# Antibody variants against phosphocarrier protein HPr

Target, bacterial phosphocarrier protein HPr: MTAQNLFEKDLTIVNQRGLHARASAKMVKLVETFEADVQVSKDGQTVGGTSIMGLMMLAASPGCCIRVCVSGQEAQAALDAISELVESGFGETD

Starting antibody Fv, each chain numbered sequentially: VH: QITLKESGPTLVKPTQTLTLTCTFSGFSRSTTGRADSWIRQPPGKALEWLALIRQRGSKDNNPSLKSRLTVTKDTSKNQVVLTMTNMDPVDTATYYCARLKYLQGPEYWGQGTLVTVSS VL: DIQMTQSPSSLSTSVGDRVTITCRASQGIYKYLAWYQQKPGKAPKLLIYEASKLQSGVASRFSGSGSGTDFTFTISSLQPEDVATYFCQQLKDYPATFGQGTKLEIK

Folding the sequences together gives this model.
Amino acid sequence: MTAQNLFEKDLTIVNQRGLHARASAKMVKLVETFEADVQVSKDGQTVGGTSIMGLMMLAASPGCCIRVCVSGQEAQAALDAISELVESGFGETD
Amino acid sequence: QITLKESGPTLVKPTQTLTLTCTFSGFSRSTTGRADSWIRQPPGKALEWLALIRQRGSKDNNPSLKSRLTVTKDTSKNQVVLTMTNMDPVDTATYYCARLKYLQGPEYWGQGTLVTVSS
Amino acid sequence: DIQMTQSPSSLSTSVGDRVTITCRASQGIYKYLAWYQQKPGKAPKLLIYEASKLQSGVASRFSGSGSGTDFTFTISSLQPEDVATYFCQQLKDYPATFGQGTKLEIK
């Protein structure tokens, strides 16, 4: 079953502070621009892509892998944008 | 062919509340990763970012204006509304609404509406 | 708030000349910077996004470069219709602040 469809990708955290408050907020704000449902997983825990506290609680540090699962009308575009944000280190220079 | 148009009063008195409406027309639902923003420009001065509202309804306001700003959207009417309380002569500016994609800046702008705040 | 400082504040040069405008951010913004052209009485027009990507429909003589804190906007060969004020804007954090602008004129 493919409609509105589940897409997923493993991403590596590259910014020095990982999914700290500012990075998590940036992810949430990005997700809110799409008609998509986003779930983020690490080490058997799954949190919603619109929960800053949830994302922080994953405790993803540099080198950690997170799995991002996206469904909905704009799922592919959302996953592409999330991939770009994570891979850029959330725009952090360190 | 996307058109944005600001509407509302062009003259308000100090302490009054300004309400501006941005109406979108010609828009297809193909815009992804989008937010709608309000930006103002005092005569002869730099642009000042005021607020945005995202596709799913979350918001950010300029902290220098704090609780003076409220931004809302009505998707059934294709409208975004800015409310700004306690207007002061320093708030005299051309007010623009704009649409942007994630981290790319406003791509589409309304023509702007000059709002003058004076007695 | 991230402060954006443009240089120069005004510039007068000849048709055909190369024009360079710089923008410096008070802290790192990676590549999240846009450049705009604004003519009197008009809304700004987006020219460059993500520091270096040309917006659709914008002439190829316009370009941008840089990352981090120092950014450059270039017009490779100035045309008469390029007389305007140019602004940068950072998109890393809100408020998404603008530079104060550079007024470009023809000698």

All structures and binding outcomes here are computed predictions, and none comes from an experiment.

## The heavy chain around target Thr33

Heavy R34N, in CDR-H1, is predicted to be deleterious. Heavy Arg34 shares a backbone-to-backbone hydrogen bond with target Thr33, whereas the asparagine variant has no reliable pose. A backbone contact does not explain why the side chain matters. The starting design remains the parent sequence.

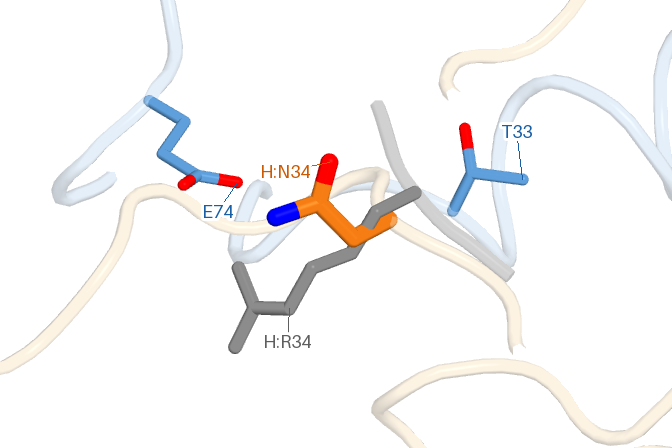
Heavy R34N laid onto the earlier pose, with the old side chain gray, the new one orange and target Thr33 and Glu74 blue. Only one of the repeated predictions is pictured each time, with dashes for its possible hydrogen bonds; the text follows the consensus of the predictions, so the two can differ.

With heavy T31K, R34Y and R54Y together, computed binding goes up sharply. In CDR-H2, heavy Arg54 hydrogen-bonds to the backbone of target Lys29 but brings like charges together. Tyrosine rests against target Lys29 and Glu32 without that repulsion, a plausible benefit, though no edit is isolated. Heavy Tyr34 keeps the backbone bond, and heavy Lys31 only grazes target Glu35. In the shifted pose, heavy Arg56 gains a salt bridge to target Glu32, and heavy Lys101 engages target Thr33 and Phe34. This variant becomes the parent sequence.

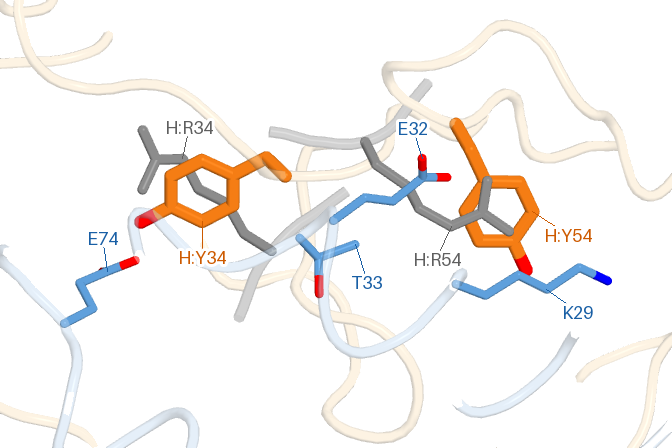
Heavy R54Y and R34Y with target Lys29, Glu32, Thr33 and Glu74.

## Along the target helix from Arg22 to Thr33

Light K92D, in CDR-L3, is predicted to be neutral. The lysine lies against target Gly91, while aspartate forms salt bridges with target Arg22 and Lys26. The pose moves, however, and the contacts just gained by heavy Arg56 and Lys101 disappear, perhaps cancelling the benefit. The parent sequence stays the same.

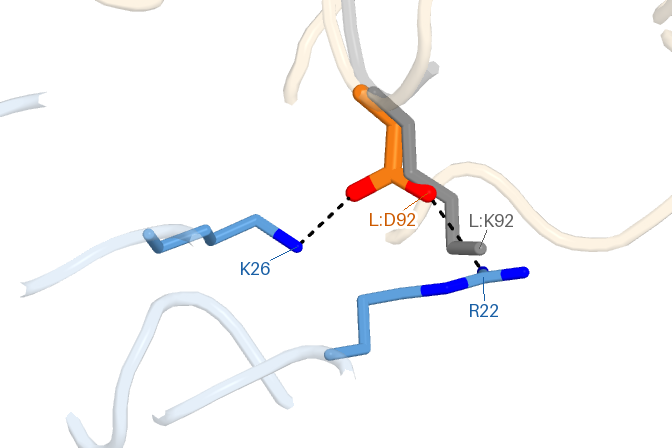
Light K92D with target Arg22 and Lys26, the old binder laid onto the new pose.

The variant with heavy G33R and Y54N ranks far lower and is dropped. In the parent sequence, heavy Gly33 skims target Glu32, Thr33 and Phe34, and heavy Tyr54 covers target Lys29 and Glu32. The variant cannot be placed with confidence. Arginine may crowd a tight spot, or asparagine may be too small to replace the ring.

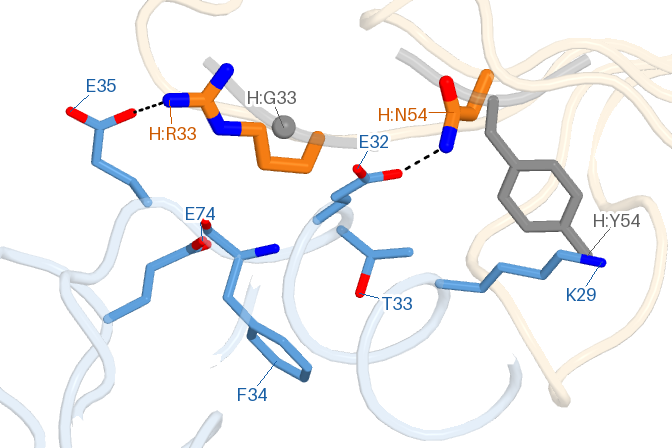
Heavy G33R and Y54N with target Lys29, Glu32, Thr33, Phe34, Glu35 and Glu74.

## CDR-H3 and neighbouring loops

Heavy Q104K leaves computed binding about level. The glutamine only brushes target Phe34 and Ala81, and lysine finds no lasting partner, suggesting that this CDR-H3 side chain contributes little. The edit is not kept.

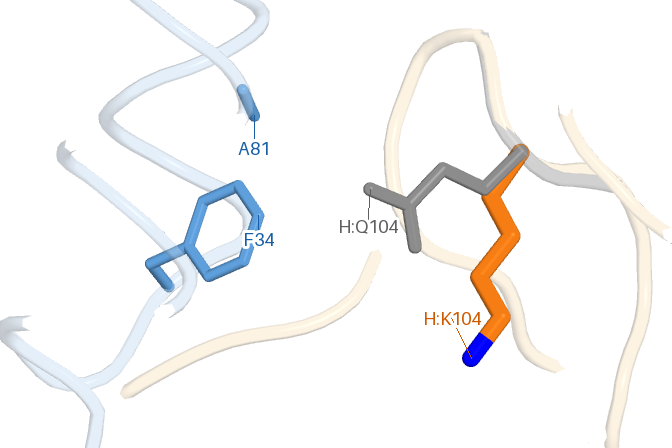
Heavy Q104K with target Phe34 and Ala81.

Combining heavy R56Y and L103Y with light Y30A makes the modelled interaction much weaker. Heavy Tyr56 still touches target Glu32 but cannot form arginine's salt bridge. Light Ala30, in CDR-L1, gives up tyrosine's hydrogen bond to target Glu84 and its contact with target Ser88. Heavy Tyr103 reaches target Leu30 and Ala81, where leucine only grazed target Leu85, and the pose shifts. The lost polar contacts may outweigh the added packing, but the edits cannot be separated, and none is kept.

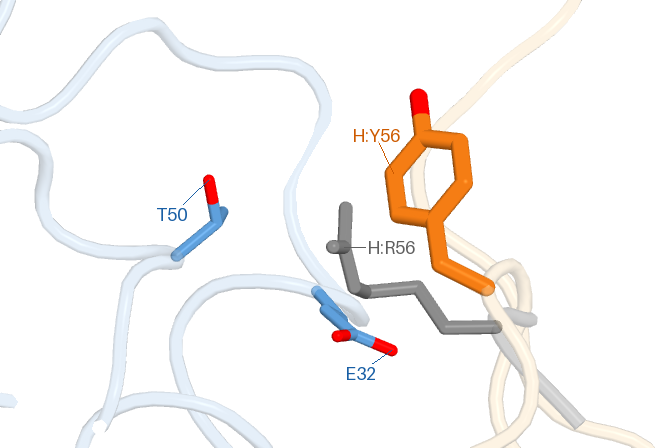
Heavy R56Y with target Glu32 and Thr50.

On its own, heavy Y102F is predicted to be very harmful. Either ring sits against target Lys26, Lys29 and Leu30, but with phenylalanine the residue's backbone no longer hydrogen-bonds to target Thr33. The pose shifts, heavy Arg56 loses its salt bridge, and heavy Lys101 loses contacts with target Thr33 and Phe34. The hydroxyl may help position the loop, although no direct target contact explains its role. Tyrosine stays.

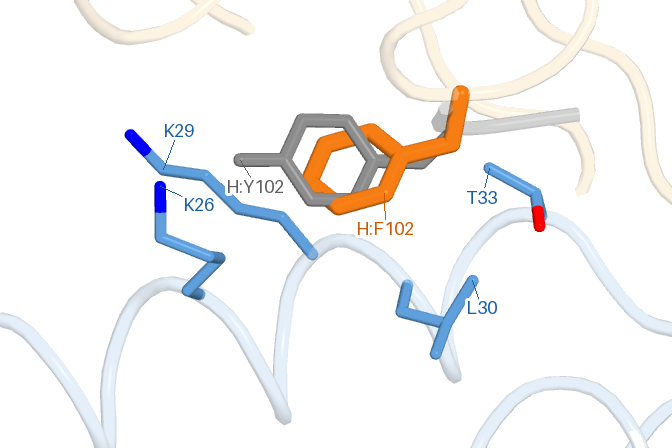
Heavy Y102F with target Lys26, Lys29, Leu30 and Thr33.

Heavy L100Q ranks higher and joins the parent sequence. Both leucine and glutamine make only marginal contact with target Thr33. The gains lie elsewhere: heavy Tyr54 now meets target Thr33, and light Tyr30 settles against target Glu84 and Glu87. The effect is therefore probably indirect, perhaps through the way CDR-H3 sits among the other loops.

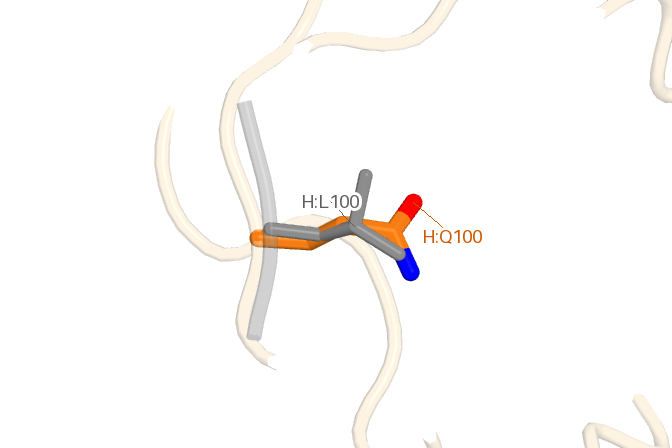
Heavy L100Q, with no target residue close enough to be drawn.

Computed binding goes down steeply with heavy K101L and light L91M. Heavy Lys101 hydrogen-bonds to the backbone of target Thr33, lies along target Thr33 and Phe34, and forms a salt bridge with target Glu74. Light Leu91 has no stable target contact. The variant yields no dependable pose, and losing lysine's charged amine is a likely but unisolated cause. Both edits are discarded.

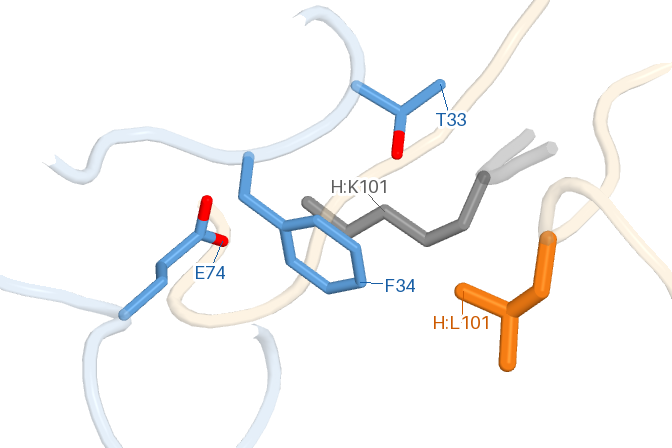
Heavy K101L with target Thr33, Phe34 and Glu74.

## Contacts across both chains

Heavy K31T with light K92D is predicted to be beneficial. Heavy position 31 stays peripheral, exchanging a faint contact with target Glu35 for one with target Glu74. Light Asp92 replaces lysine's contact at target Gly91 with salt bridges to target Arg22 and Lys26, and its backbone hydrogen-bonds to the latter. As the pose moves, heavy Gln55 takes over from heavy Lys101 at target Thr33. Charge pairing plausibly helps, but light K92D alone was neutral earlier, so the gain may depend on heavy Thr31 or Gln100. Both edits enter the parent sequence.

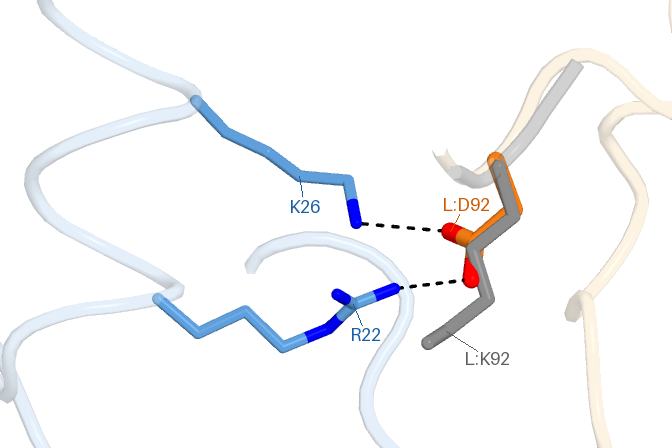
Light K92D with target Arg22 and Lys26, the old binder laid onto the new pose.

The modelled interaction gets much weaker with heavy Y54H, S58K and Y102F. The smaller heavy His54 retains contact with target Thr33 but loses target Lys29 and Glu32, and heavy Phe102 loses target Lys26. Heavy Lys58 turns serine's hydrogen bond with target Glu32 into a salt bridge, while heavy Tyr34 loses its backbone bond. Heavy Y102F was already very harmful alone in the predictions and could explain much of the drop. The variant is set aside.

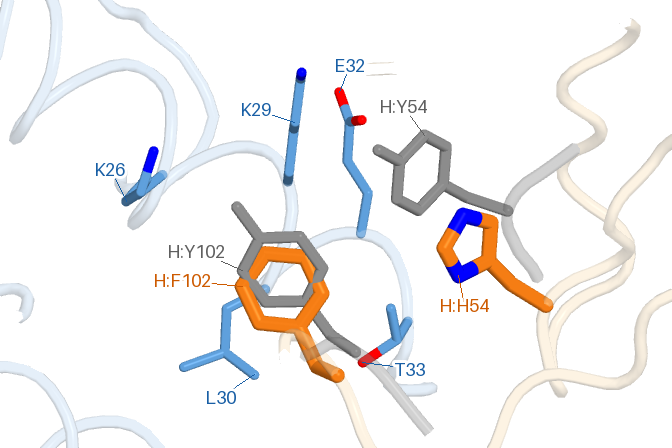
Heavy Y102F and Y54H with target Lys26, Lys29, Leu30, Glu32 and Thr33.

A variant carrying heavy S58T, heavy L103Y and light Y32N ranks far lower. Heavy Thr58 preserves serine's contacts with target Glu32, and heavy Tyr103 meets target Leu85 more fully than leucine does. Light Asn32 swaps ring packing against target Gly91 for a hydrogen bond to that residue's backbone. These modest changes explain little, although heavy Tyr34 and Gln55 also lose their bonds to the target Thr33 backbone, which may matter more. The parent sequence is unchanged.

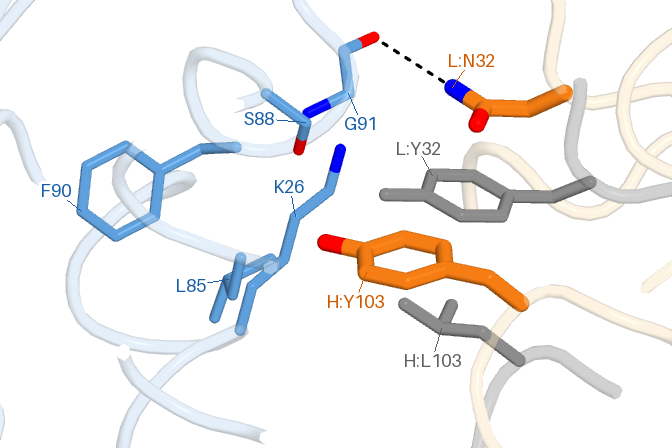
Light Y32N and heavy L103Y with target Lys26, Leu85, Ser88, Phe90 and Gly91.

## The flanks at target Arg22 and Glu74

Light D93K is predicted to be harmless, with no clear gain, and is not kept. Aspartate hardly reaches target Arg22, whereas lysine lies against it and brings a like charge close. Added contact and repulsion may roughly balance.

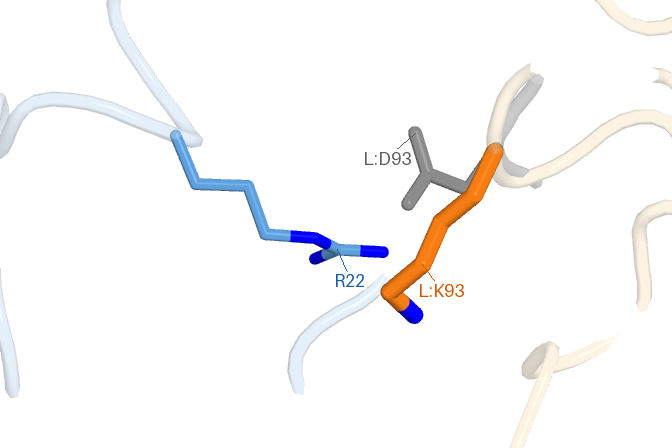
Light D93K with target Arg22.

With heavy T32K and Y34S, computed binding goes down. Heavy Lys32 keeps threonine's contact with target Glu74 and adds target Phe34. Heavy Ser34 scarcely meets target Thr33, and the backbone bond passes to heavy Gly33. Together with heavy R34N, this suggests that a large side chain at heavy position 34 helps hold the loop in register, though heavy T32K may share responsibility. Neither edit is carried forward.

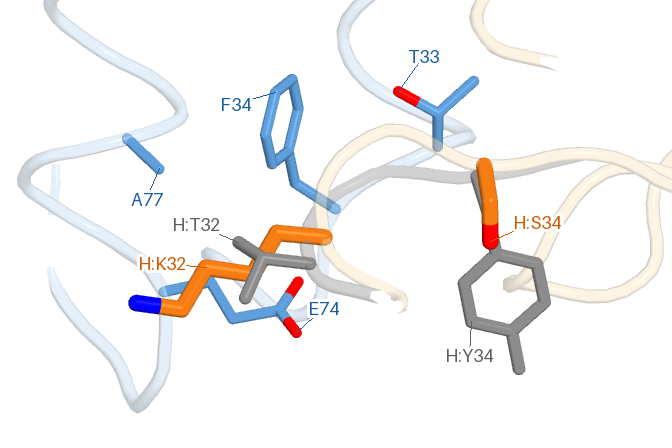
Heavy T32K and Y34S with target Thr33, Phe34, Glu74 and Ala77.

Pairing heavy S58T with light D92G is predicted to be strongly deleterious. Glycine has no carboxylate, so the salt bridges to target Arg22 and Lys26 vanish, while heavy Thr58 again keeps the contacts with target Glu32. Lost charge pairing is the likelier cause, but both variants containing heavy S58T fare badly, so that edit cannot be cleared. The parent sequence stands.

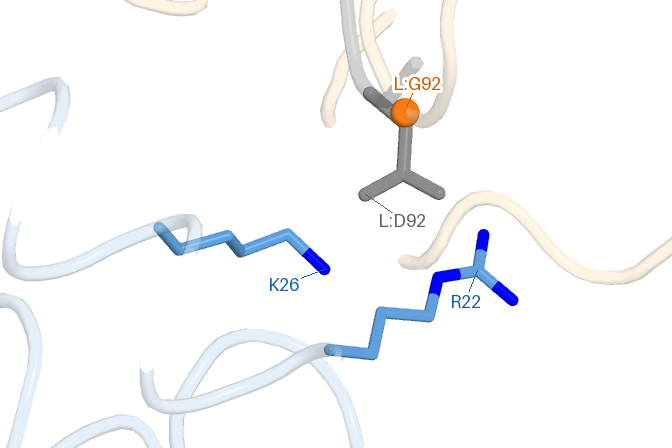
Light D92G with target Arg22 and Lys26.

## The whole interface

The best design carries heavy R34Y, R54Y and L100Q with light K92D. It ranks far higher than the start, and its interface is predicted with confidence.

Final sequence: VH: QITLKESGPTLVKPTQTLTLTCTFSGFSRSTTGYADSWIRQPPGKALEWLALIYQRGSKDNNPSLKSRLTVTKDTSKNQVVLTMTNMDPVDTATYYCARQKYLQGPEYWGQGTLVTVSS VL: DIQMTQSPSSLSTSVGDRVTITCRASQGIYKYLAWYQQKPGKAPKLLIYEASKLQSGVASRFSGSGSGTDFTFTISSLQPEDVATYFCQQLDDYPATFGQGTKLEIK

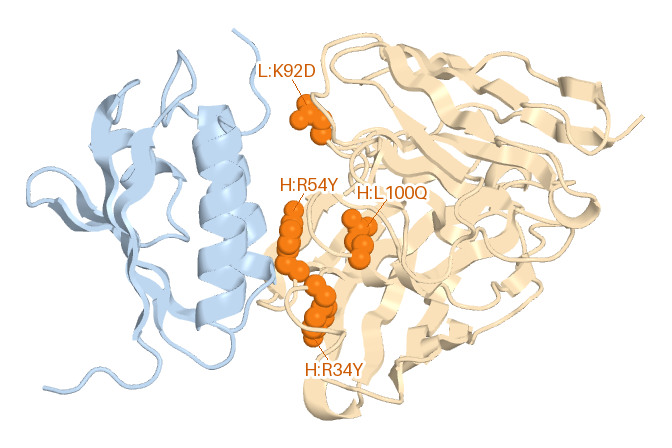
The final complex, with the target pale blue, the binder pale orange and side chains that differ from the start as orange spheres.

Against HPr, the predictions favor aromatic packing along the target helix from Lys26 to Thr33, supplied by heavy Tyr54 and Tyr102. The case for tyrosine is firmest at heavy position 102, where even phenylalanine ranks far lower. They also favor complementary charges: light Asp92 faces target Arg22 and Lys26, and heavy Arg56 pairs with target Glu32 or Glu35, depending on the pose. Heavy Asp60 and light Lys31 form salt bridges with target Lys29 and Glu84 respectively, though neither is tested by an edit.

Backbone hydrogen bonding to target Thr33 appears best supported by a large residue at heavy position 34, with glycine before it. Glutamine is preferred to leucine at heavy position 100. Evidence from combined edits also supports keeping heavy Lys101, along with light Tyr30 and Tyr32 near target Ser88 and Gly91.

The predictions argue against shrinking these rings, removing the paired charges or placing a positive charge at heavy position 54 beside target Lys29. A new local contact is not enough to raise computed binding, particularly when the heavy chain loses hydrogen bonds to target Thr33 without replacing them.